The target is an acylphosphatase from Erysipelotrichia.

Target sequence: MVRKYYIFKGRVQGVGFRFTMYREATRLNLTGWVKNLYDGDVEACIQGDEQSINRLLKAMQSGHFIRIESMDVEELEVLPSESSFEMKN

Starting nanobody, numbered sequentially along the chain: QVQLVESGGGLVQAGGSLRLSCAASGFTSRIQYTYWYRQAPGKEREWVAAIDAKNGGTRYADSVKGRFTISRDNAKNTVYLQMNSLKPEDTAVYYCNVKTIDRSLGVTHYWGQGTQVTVSA

Co-folded model of the target and the binder:
């Protein structure tokens, strides 16, 4: 069980990124949230099994219109009470 | 206590220059990014520029590229926005936003009160 914060850079807005992540994170029993930044990046907190997080990231890179050019990653303390993955506005 | 104080706004003629400052104090969490945003009356807030606190990398909105420069003075804990070749369309309240990250608290955004920039034709 790990919690990680990401900033995704590239072709990540206007391409279904948040919905794709919401769907795949829910399927993989991951919790957290995803939100567009005004500068064109996408930020997310993703919590769960580390192998499942890696599967999520691989699935995001396979999106037809999505192109992740780079990402910043930070580790956070786990939030044990978090039970869902949310799309934030 | 965390404080962000913007300064440097004012009235300027089109084609002129201004330098905005965002002085930061009281931060205990690591600063990840500092941003400038602006908001004209009746419009949505828009992003203008960003500087990465770790590597100094900068990014700009297309509408300001080549005219505006974001920079940082670590000794003064201050981020600047140099605005050149100003246009009436640049008229807005300019806001400083600092994003911090902490292992326990997570991501936090801090906003200043804003400084008015008015560009006359």
């Amino acid at each position: 069980m790990v919690r990680k914060y990401y900033i995704f850079k590239g072709r990540v807005q206007g391409v279904g990124f948040r919905f794709t992540m919401y769907r795949e994170a829910t399927r993989l029993n991951l919790t957290g949230w995803v939100k567009n930044l005004y500068d064109g990046d996408v930020e997310a907190c993703i919590q769960g099994d580390e192998q499942s997080i890696n599967r999520l990231l691989k699935a995001m890179q396979s999106g037809h219109f999505i192109r992740i050019e780079s990402m910043d990653v930070e580790e956070l303390e786990v939030l044990p009470s978090e039970s869902s993955f949310e799309m934030k506005n | 206590q965390v404080q962000l104080v913007e300064s440097g706004g004012g009235l300027v003629q089109a084609g002129g220059s201004l330098r905005l400052s965002c002085a930061a104090s009281g931060f205990t969490s690591r600063i990840q990014y500092t941003y400038w945003y602006r908001q004209a009356p009746g419009k949505e807030r828009e992003w203008v520029a960003a500087i990465d606190a770790k590597n100094g990398g900068t990014r700009y909105a297309d509408s300001v590229k080549g005219r505006f420069t974001i920079s940082r003075d670590n000794a003064k804990n201050t981020v600047y926005l140099q605005m050149n070749s100003l246009k009436p369309e640049d008229t807005a309240v300019y806001y400083c936003n600092v994003k911090t990250i902490d292992r326990s608290l997570g991501v936090t955004h801090y906003w200043g009160q804003g400084t008015q920039v008015t560009v006359s034709a």

All structures and binding effects described here are computed, not measured.

## Positions 59, 101, 106 and 107

The binder's Arg59 becomes Leu, Ile101 becomes Asn, Gly106 becomes Thr and Val107 becomes Leu. Arg59, in CDR2, forms salt bridges with target Asp39 and Asp41. In CDR3, Ile101 rests against target Tyr5, Glu74 and Leu76, Gly106 grazes Leu76, and Val107 meets Tyr5. Briefly, what happens to binding?

Prediction: It is greatly impaired. No reliable pose emerges, and the blame cannot be assigned to one substitution.

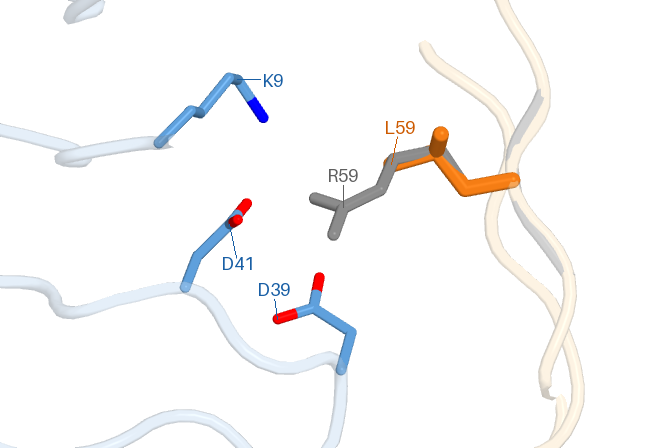
Arg59 to Leu overlaid on the earlier pose near Lys9, Asp39 and Asp41, with the old side chain gray, the new orange and target residues blue. These views use one predicted model apiece and draw its polar contacts as dashes; the description keeps to bonds found in a majority of the models.

## Position 101

Is Ile101 to Phe alone, against target Tyr5, Glu74 and Leu76, an upgrade over the starting design?

Prediction: No, it is a large downgrade. The complex cannot be modelled with confidence, perhaps because the ring is too bulky for this space.

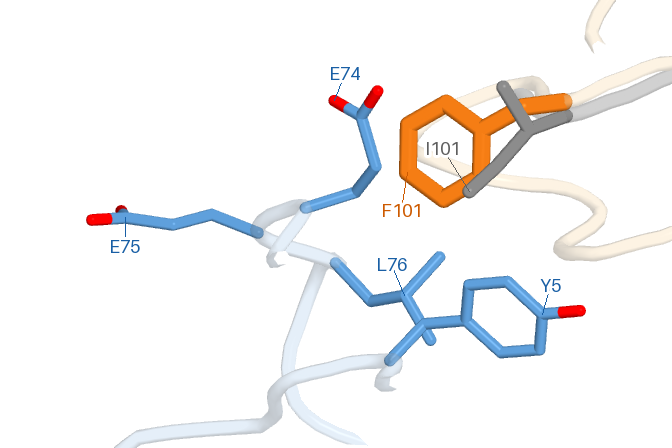
Ile101 to Phe near target Tyr5, Glu74, Glu75 and Leu76.

## Position 32

Gln32, in the binder's CDR1, only brushes target Tyr5, Ile7 and Glu74. Should Gln32 to Leu count as a gain-of-binding mutant?

Prediction: Yes, it gains binding and becomes the working design. Leucine settles against target Tyr5, whose ring probably suits a nonpolar neighbor better than an amide.

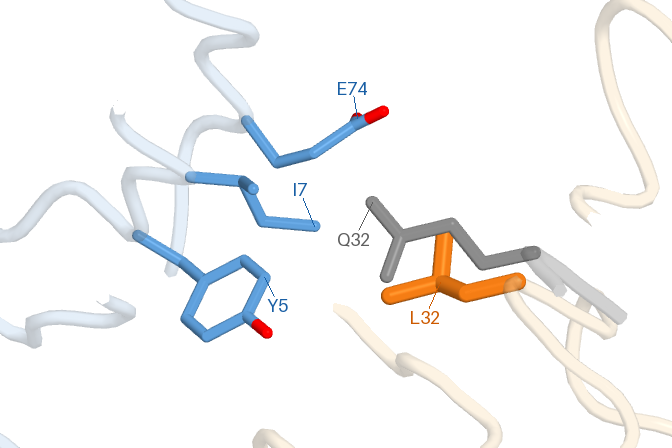
Gln32 to Leu near target Tyr5, Ile7 and Glu74.

## Position 103

The binder's Arg103, in CDR3, lies against target Leu76 and Glu77 and shares a backbone hydrogen bond with Glu77. Does Arg103 to Tyr lose or gain affinity?

Prediction: It gains affinity and is carried forward. Tyrosine keeps those contacts and adds target Glu75. Even on this acidic loop, a broad ring seems more useful than a positive charge.

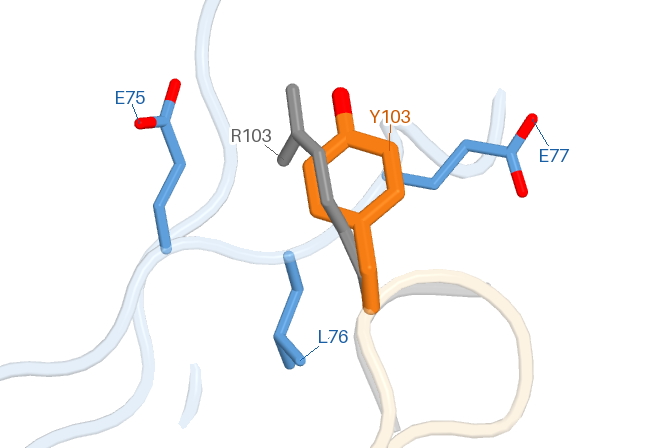
Arg103 to Tyr near target Glu75, Leu76 and Glu77.

## Position 104

Ser104, next along CDR3, hydrogen-bonds to target Glu77. How does Ser104 to Ala affect binding?

Prediction: It has essentially no effect, so serine stays. Alanine hardly reaches target Glu77, suggesting the lost bond is worth little, perhaps because water can replace it.

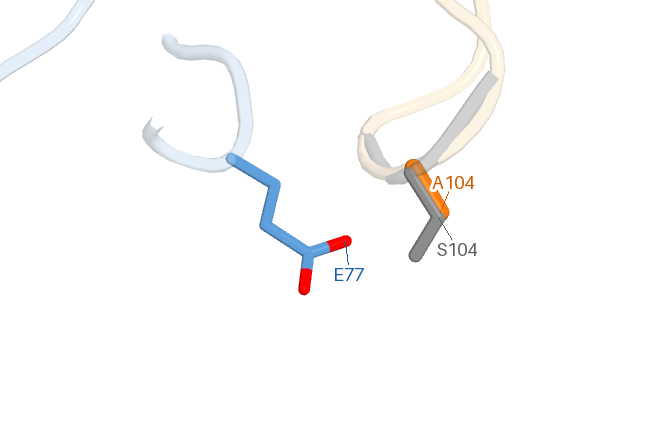
Ser104 to Ala near target Glu77.

## Position 55

The binder's Asn55, in CDR2, has no lasting contact with the target. Is Asn55 to Asp an upgrade?

Prediction: No, it is a sideways move and is not kept. Aspartate also makes no steady contact, so its charge probably goes unfelt.

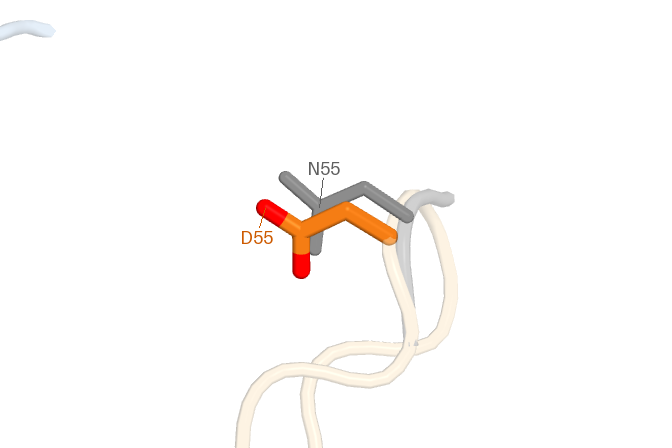
Asn55 to Asp, with no target residue close enough to draw.

## Positions 35, 59, 103 and 104

This mutant changes Tyr35 to Glu, Arg59 to Ile, Tyr103 to Trp and Ser104 to Glu. Tyr35, in CDR1, skims target Asp39, Arg59 pairs with target Asp41, and Tyr103 and Ser104 hold the target's Glu77 loop. Is this a gain-of-binding mutant?

Prediction: No, it loses binding heavily. Trp103 preserves the loop contacts, but Ile59 rests on target Asp39 without a salt bridge, Glu104 sits near the like-charged target Glu77, and Tyr33 loses its bond to target Lys9. Making the binder more negative against an acidic surface may be part of the cost.

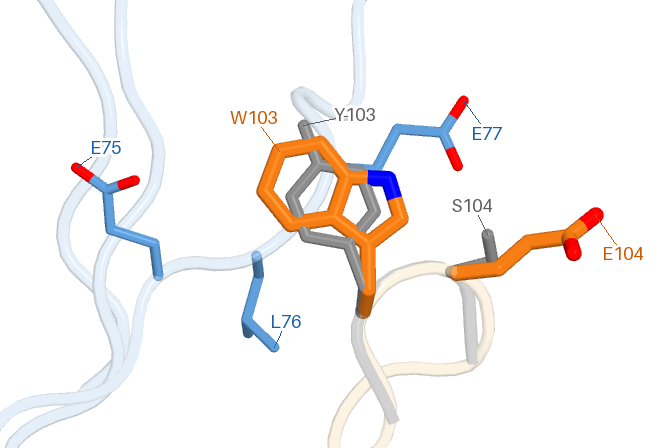
Tyr103 to Trp and Ser104 to Glu near target Glu75, Leu76 and Glu77.

## Position 106

The binder's Gly106 just reaches target Leu76. Does Gly106 to Val lose or gain affinity?

Prediction: It loses a great deal, leaving no dependable pose. Glycine allows backbone shapes that other residues resist, and CDR3 may need one here.

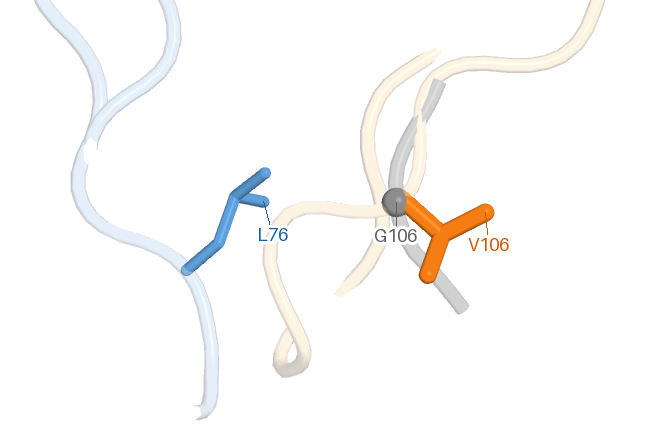
Gly106 to Val overlaid on the earlier pose near target Leu76.

## Positions 52, 53, 107 and 109

In CDR2, Asp52 becomes Asn and Ala53 becomes Gly; in CDR3, Val107 becomes Pro and His109 becomes Asp. Asp52 sits near the like-charged target Asp72, Val107 touches target Tyr5, and the other two make no steady contact. What does this do to binding?

Prediction: It improves it, and all four substitutions enter the working design. Asn52 removes a repulsion, Pro107 touches target Trp33 as well as Tyr5, and the binder's Tyr33 now leans on target Asp72. These gains may outweigh Asp109 lying near target Glu43 and Lys99 losing its bond to target Tyr5, though no single substitution can be credited.

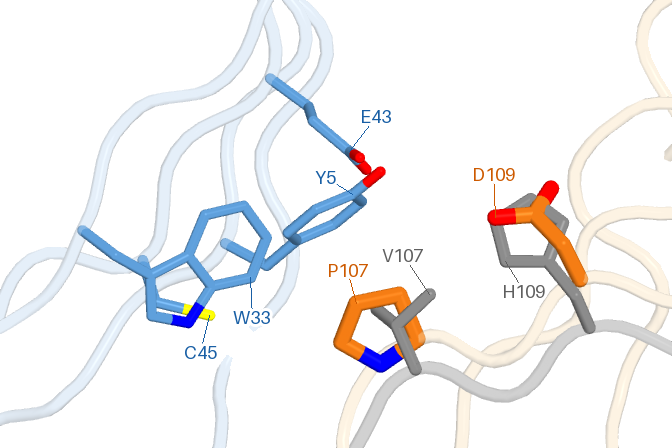
Val107 to Pro and His109 to Asp near target Tyr5, Trp33, Glu43 and Cys45.

## Position 101 again

The binder's Ile101 still contacts target Tyr5, Glu74 and Leu76. Is Ile101 to Val an upgrade?

Prediction: No, it is about level, and isoleucine remains. Valine retains only target Glu74, so this site appears to tolerate slight shrinkage better than the bulk of phenylalanine.

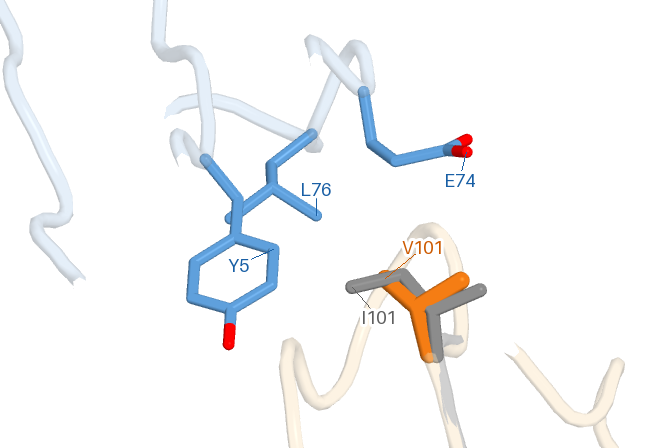
Ile101 to Val near target Tyr5, Glu74 and Leu76.

## Position 106 again

Should Gly106 to Arg, at the edge of target Leu76, count as a gain-of-binding mutant?

Prediction: No, binding falls sharply. Arginine finds no stable partner, and Tyr103 loses target Glu75, Leu76 and its backbone bond to Glu77. The binder's Ser104 takes over that bond, suggesting CDR3 has slipped, and a new salt bridge from Lys54 to target Glu74 does not compensate.

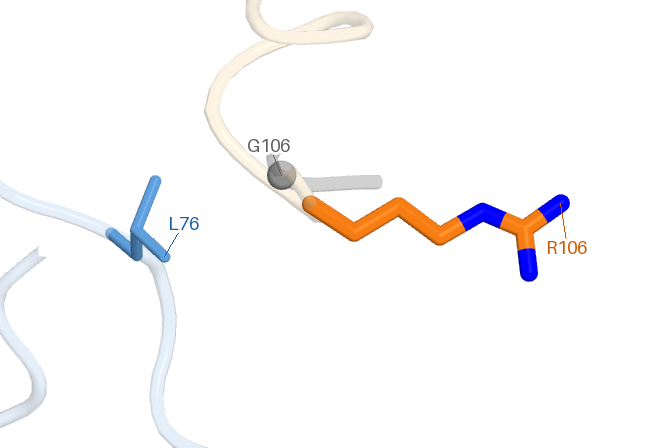
Gly106 to Arg near target Leu76.

## Positions 33, 52, 59 and 101

Here Tyr33 becomes Trp, Asn52 becomes Asp, Arg59 becomes Tyr and Ile101 becomes Ser. Tyr33, in CDR1, touches target Ile7 and hydrogen-bonds to Lys9 and Asp72. Asn52 has no steady partner, Arg59 bridges target Asp39 and Asp41, and Ile101 meets target Tyr5, Glu74 and Leu76. Is affinity lost or gained?

Prediction: Much is lost, and no convincing pose is found. Altering three contact sites together is probably too disruptive.

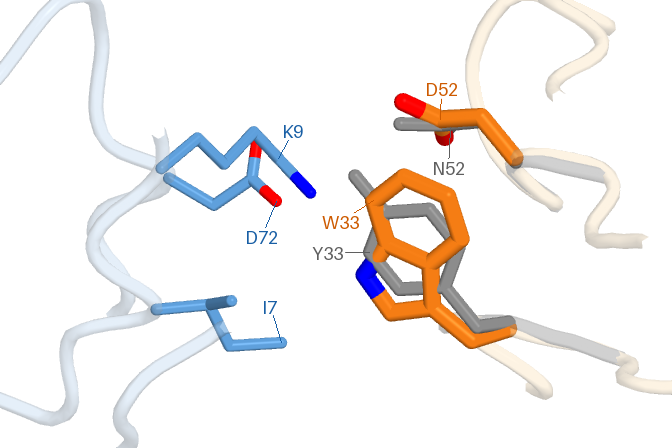
Tyr33 to Trp and Asn52 to Asp overlaid on the earlier pose near target Ile7, Lys9 and Asp72.

## Position 32 again

The binder's Leu32 now nestles against target Tyr5 and Glu74. What does Leu32 to Val mean for binding?

Prediction: It impairs it. Valine makes no lasting contact, and neighboring Tyr33 stops leaning on target Asp72. The position seems to need leucine's reach as well as its nonpolar character.

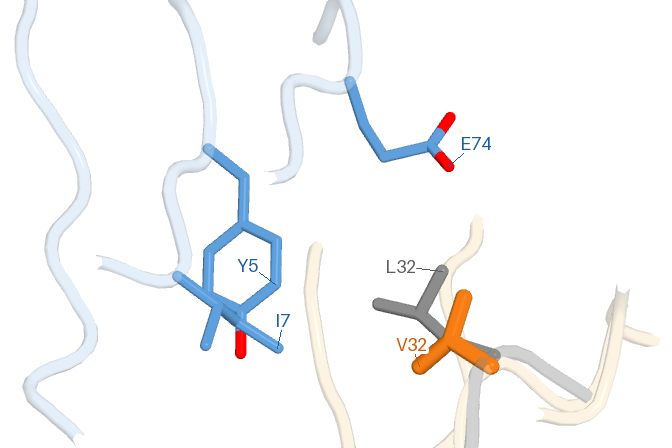
Leu32 to Val near target Tyr5, Ile7 and Glu74.

## Positions 32, 52, 103 and 109

This mutant changes Leu32 to Gln, Asn52 to Asp, Tyr103 to Arg and Asp109 to His, all starting residues. Leu32 touches target Tyr5 and Glu74, Asn52 has no steady contact, Tyr103 covers target Glu75 to Glu77, and Asp109 lies near target Glu43. Is it an upgrade?

Prediction: No, it is a steep downgrade. Gln32 and Arg103 give up close packing, and Asp52 again faces target Asp72. This fits the earlier single substitutions at 32 and 103, and removing the like charge near target Glu43 does not offset it.

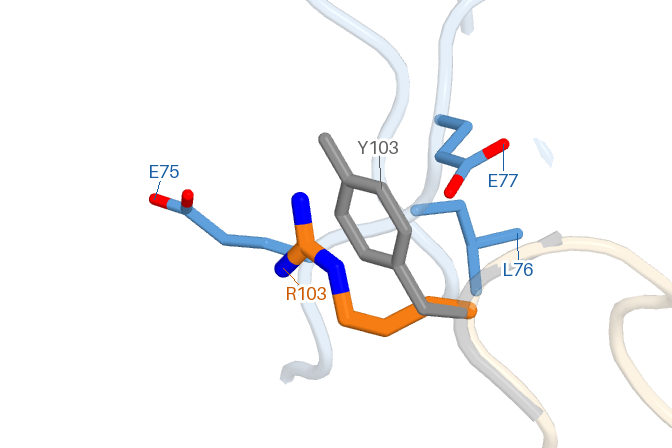
Tyr103 to Arg near target Glu75, Leu76 and Glu77.

## Positions 33, 59, 103 and 106

Now Tyr33 becomes Lys, Arg59 becomes Glu, Tyr103 becomes Ile and Gly106 becomes Arg. Tyr33 bonds to target Lys9 and Asp72, Arg59 pairs with target Asp39 and Asp41, and Tyr103 and Gly106 adjoin target Leu76. Does this mutant gain binding?

Prediction: No, it loses binding severely, with no trustworthy pose. Arg106 is very costly even alone, and Glu59 would bring a negative charge to the target's two aspartates.

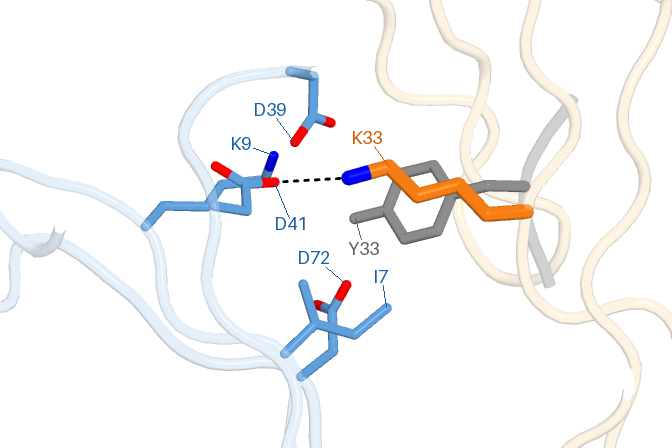
Tyr33 to Lys near target Ile7, Lys9, Asp39, Asp41 and Asp72.

## Position 33

The binder's Tyr33 lies on target Ile7 and Asp72 and hydrogen-bonds to Lys9 and Asp72. Does Tyr33 to Glu lose or gain affinity?

Prediction: It loses affinity. Glutamate keeps none of these contacts and ends up near target Asp39, so lost packing, lost bonds and repulsion probably all contribute.

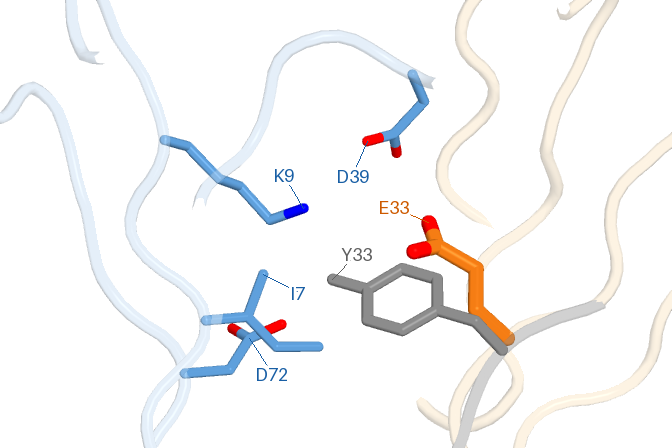
Tyr33 to Glu near target Ile7, Lys9, Asp39 and Asp72.

## Position 106 once more

How does Gly106 to Leu, where the binder skirts target Leu76, affect binding?

Prediction: It impairs it greatly. Leucine reaches target Trp33, but Tyr103 no longer lies against target Glu75, Leu76 and Glu77. As with valine and arginine, adding a side chain probably distorts CDR3.

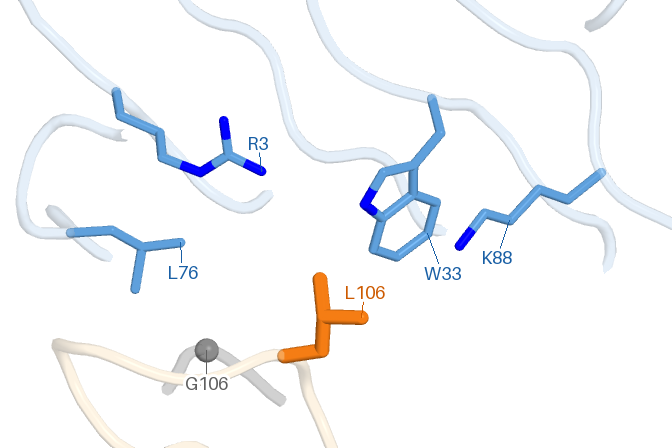
Gly106 to Leu near target Arg3, Trp33, Leu76 and Lys88.

## Position 103 again

The binder's Tyr103 covers target Glu75, Leu76 and Glu77, with a backbone bond to Glu77. Is Tyr103 to Trp an upgrade?

Prediction: No, it is a sideways move, and tyrosine stays. Tryptophan makes the same contacts, suggesting either ring serves.

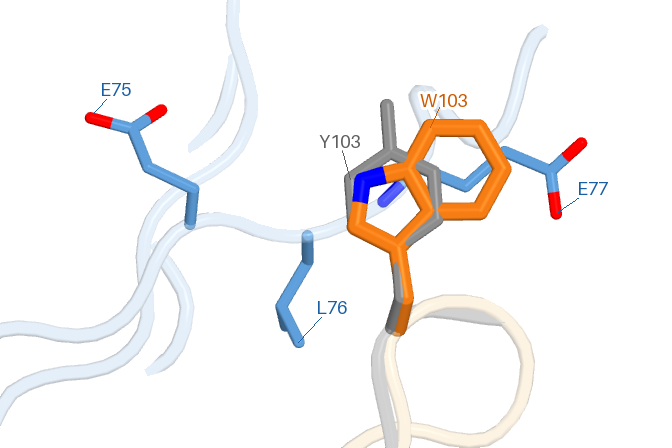
Tyr103 to Trp near target Glu75, Leu76 and Glu77.

## What the predictions favor

The best design carries Gln32 to Leu, Asp52 to Asn, Ala53 to Gly, Arg103 to Tyr, Val107 to Pro and His109 to Asp. It is predicted to bind far better than the start, with a confidently modelled interface.

Final sequence: QVQLVESGGGLVQAGGSLRLSCAASGFTSRILYTYWYRQAPGKEREWVAAINGKNGGTRYADSVKGRFTISRDNAKNTVYLQMNSLKPEDTAVYYCNVKTIDYSLGPTDYWGQGTQVTVSA

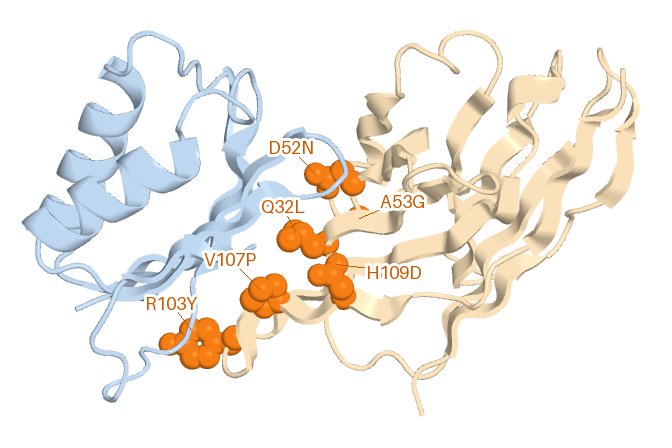
The final complex, with the target pale blue, the binder pale orange and side chains that differ from the start as orange spheres.

The predictions favor nonpolar side chains of suitable size around target Tyr5: leucine at binder position 32, isoleucine or valine at 101, and proline at 107, though proline is tested only in combination. They favor tyrosine or tryptophan at 103 against the target's Glu75 to Glu77 stretch, glycine at 106, and tyrosine at 33 between target Ile7, Lys9 and Asp72.

The best design also keeps salt bridges from Arg30 to target Glu74, Arg59 to Asp39 and Asp41, and Lys99 to Glu43, while framework Tyr37 and Trp47 rest on target Tyr38 and Asp39. None of these is tested alone. The substitutions tried singly at binder positions 55 and 104 matter little.

The changes to avoid are a side chain at 106, a bulky ring at 101, a shorter or polar residue at 32, and glutamate at 33. Negative charges facing the target's acidic residues also deserve caution, although the best design tolerates one at 109.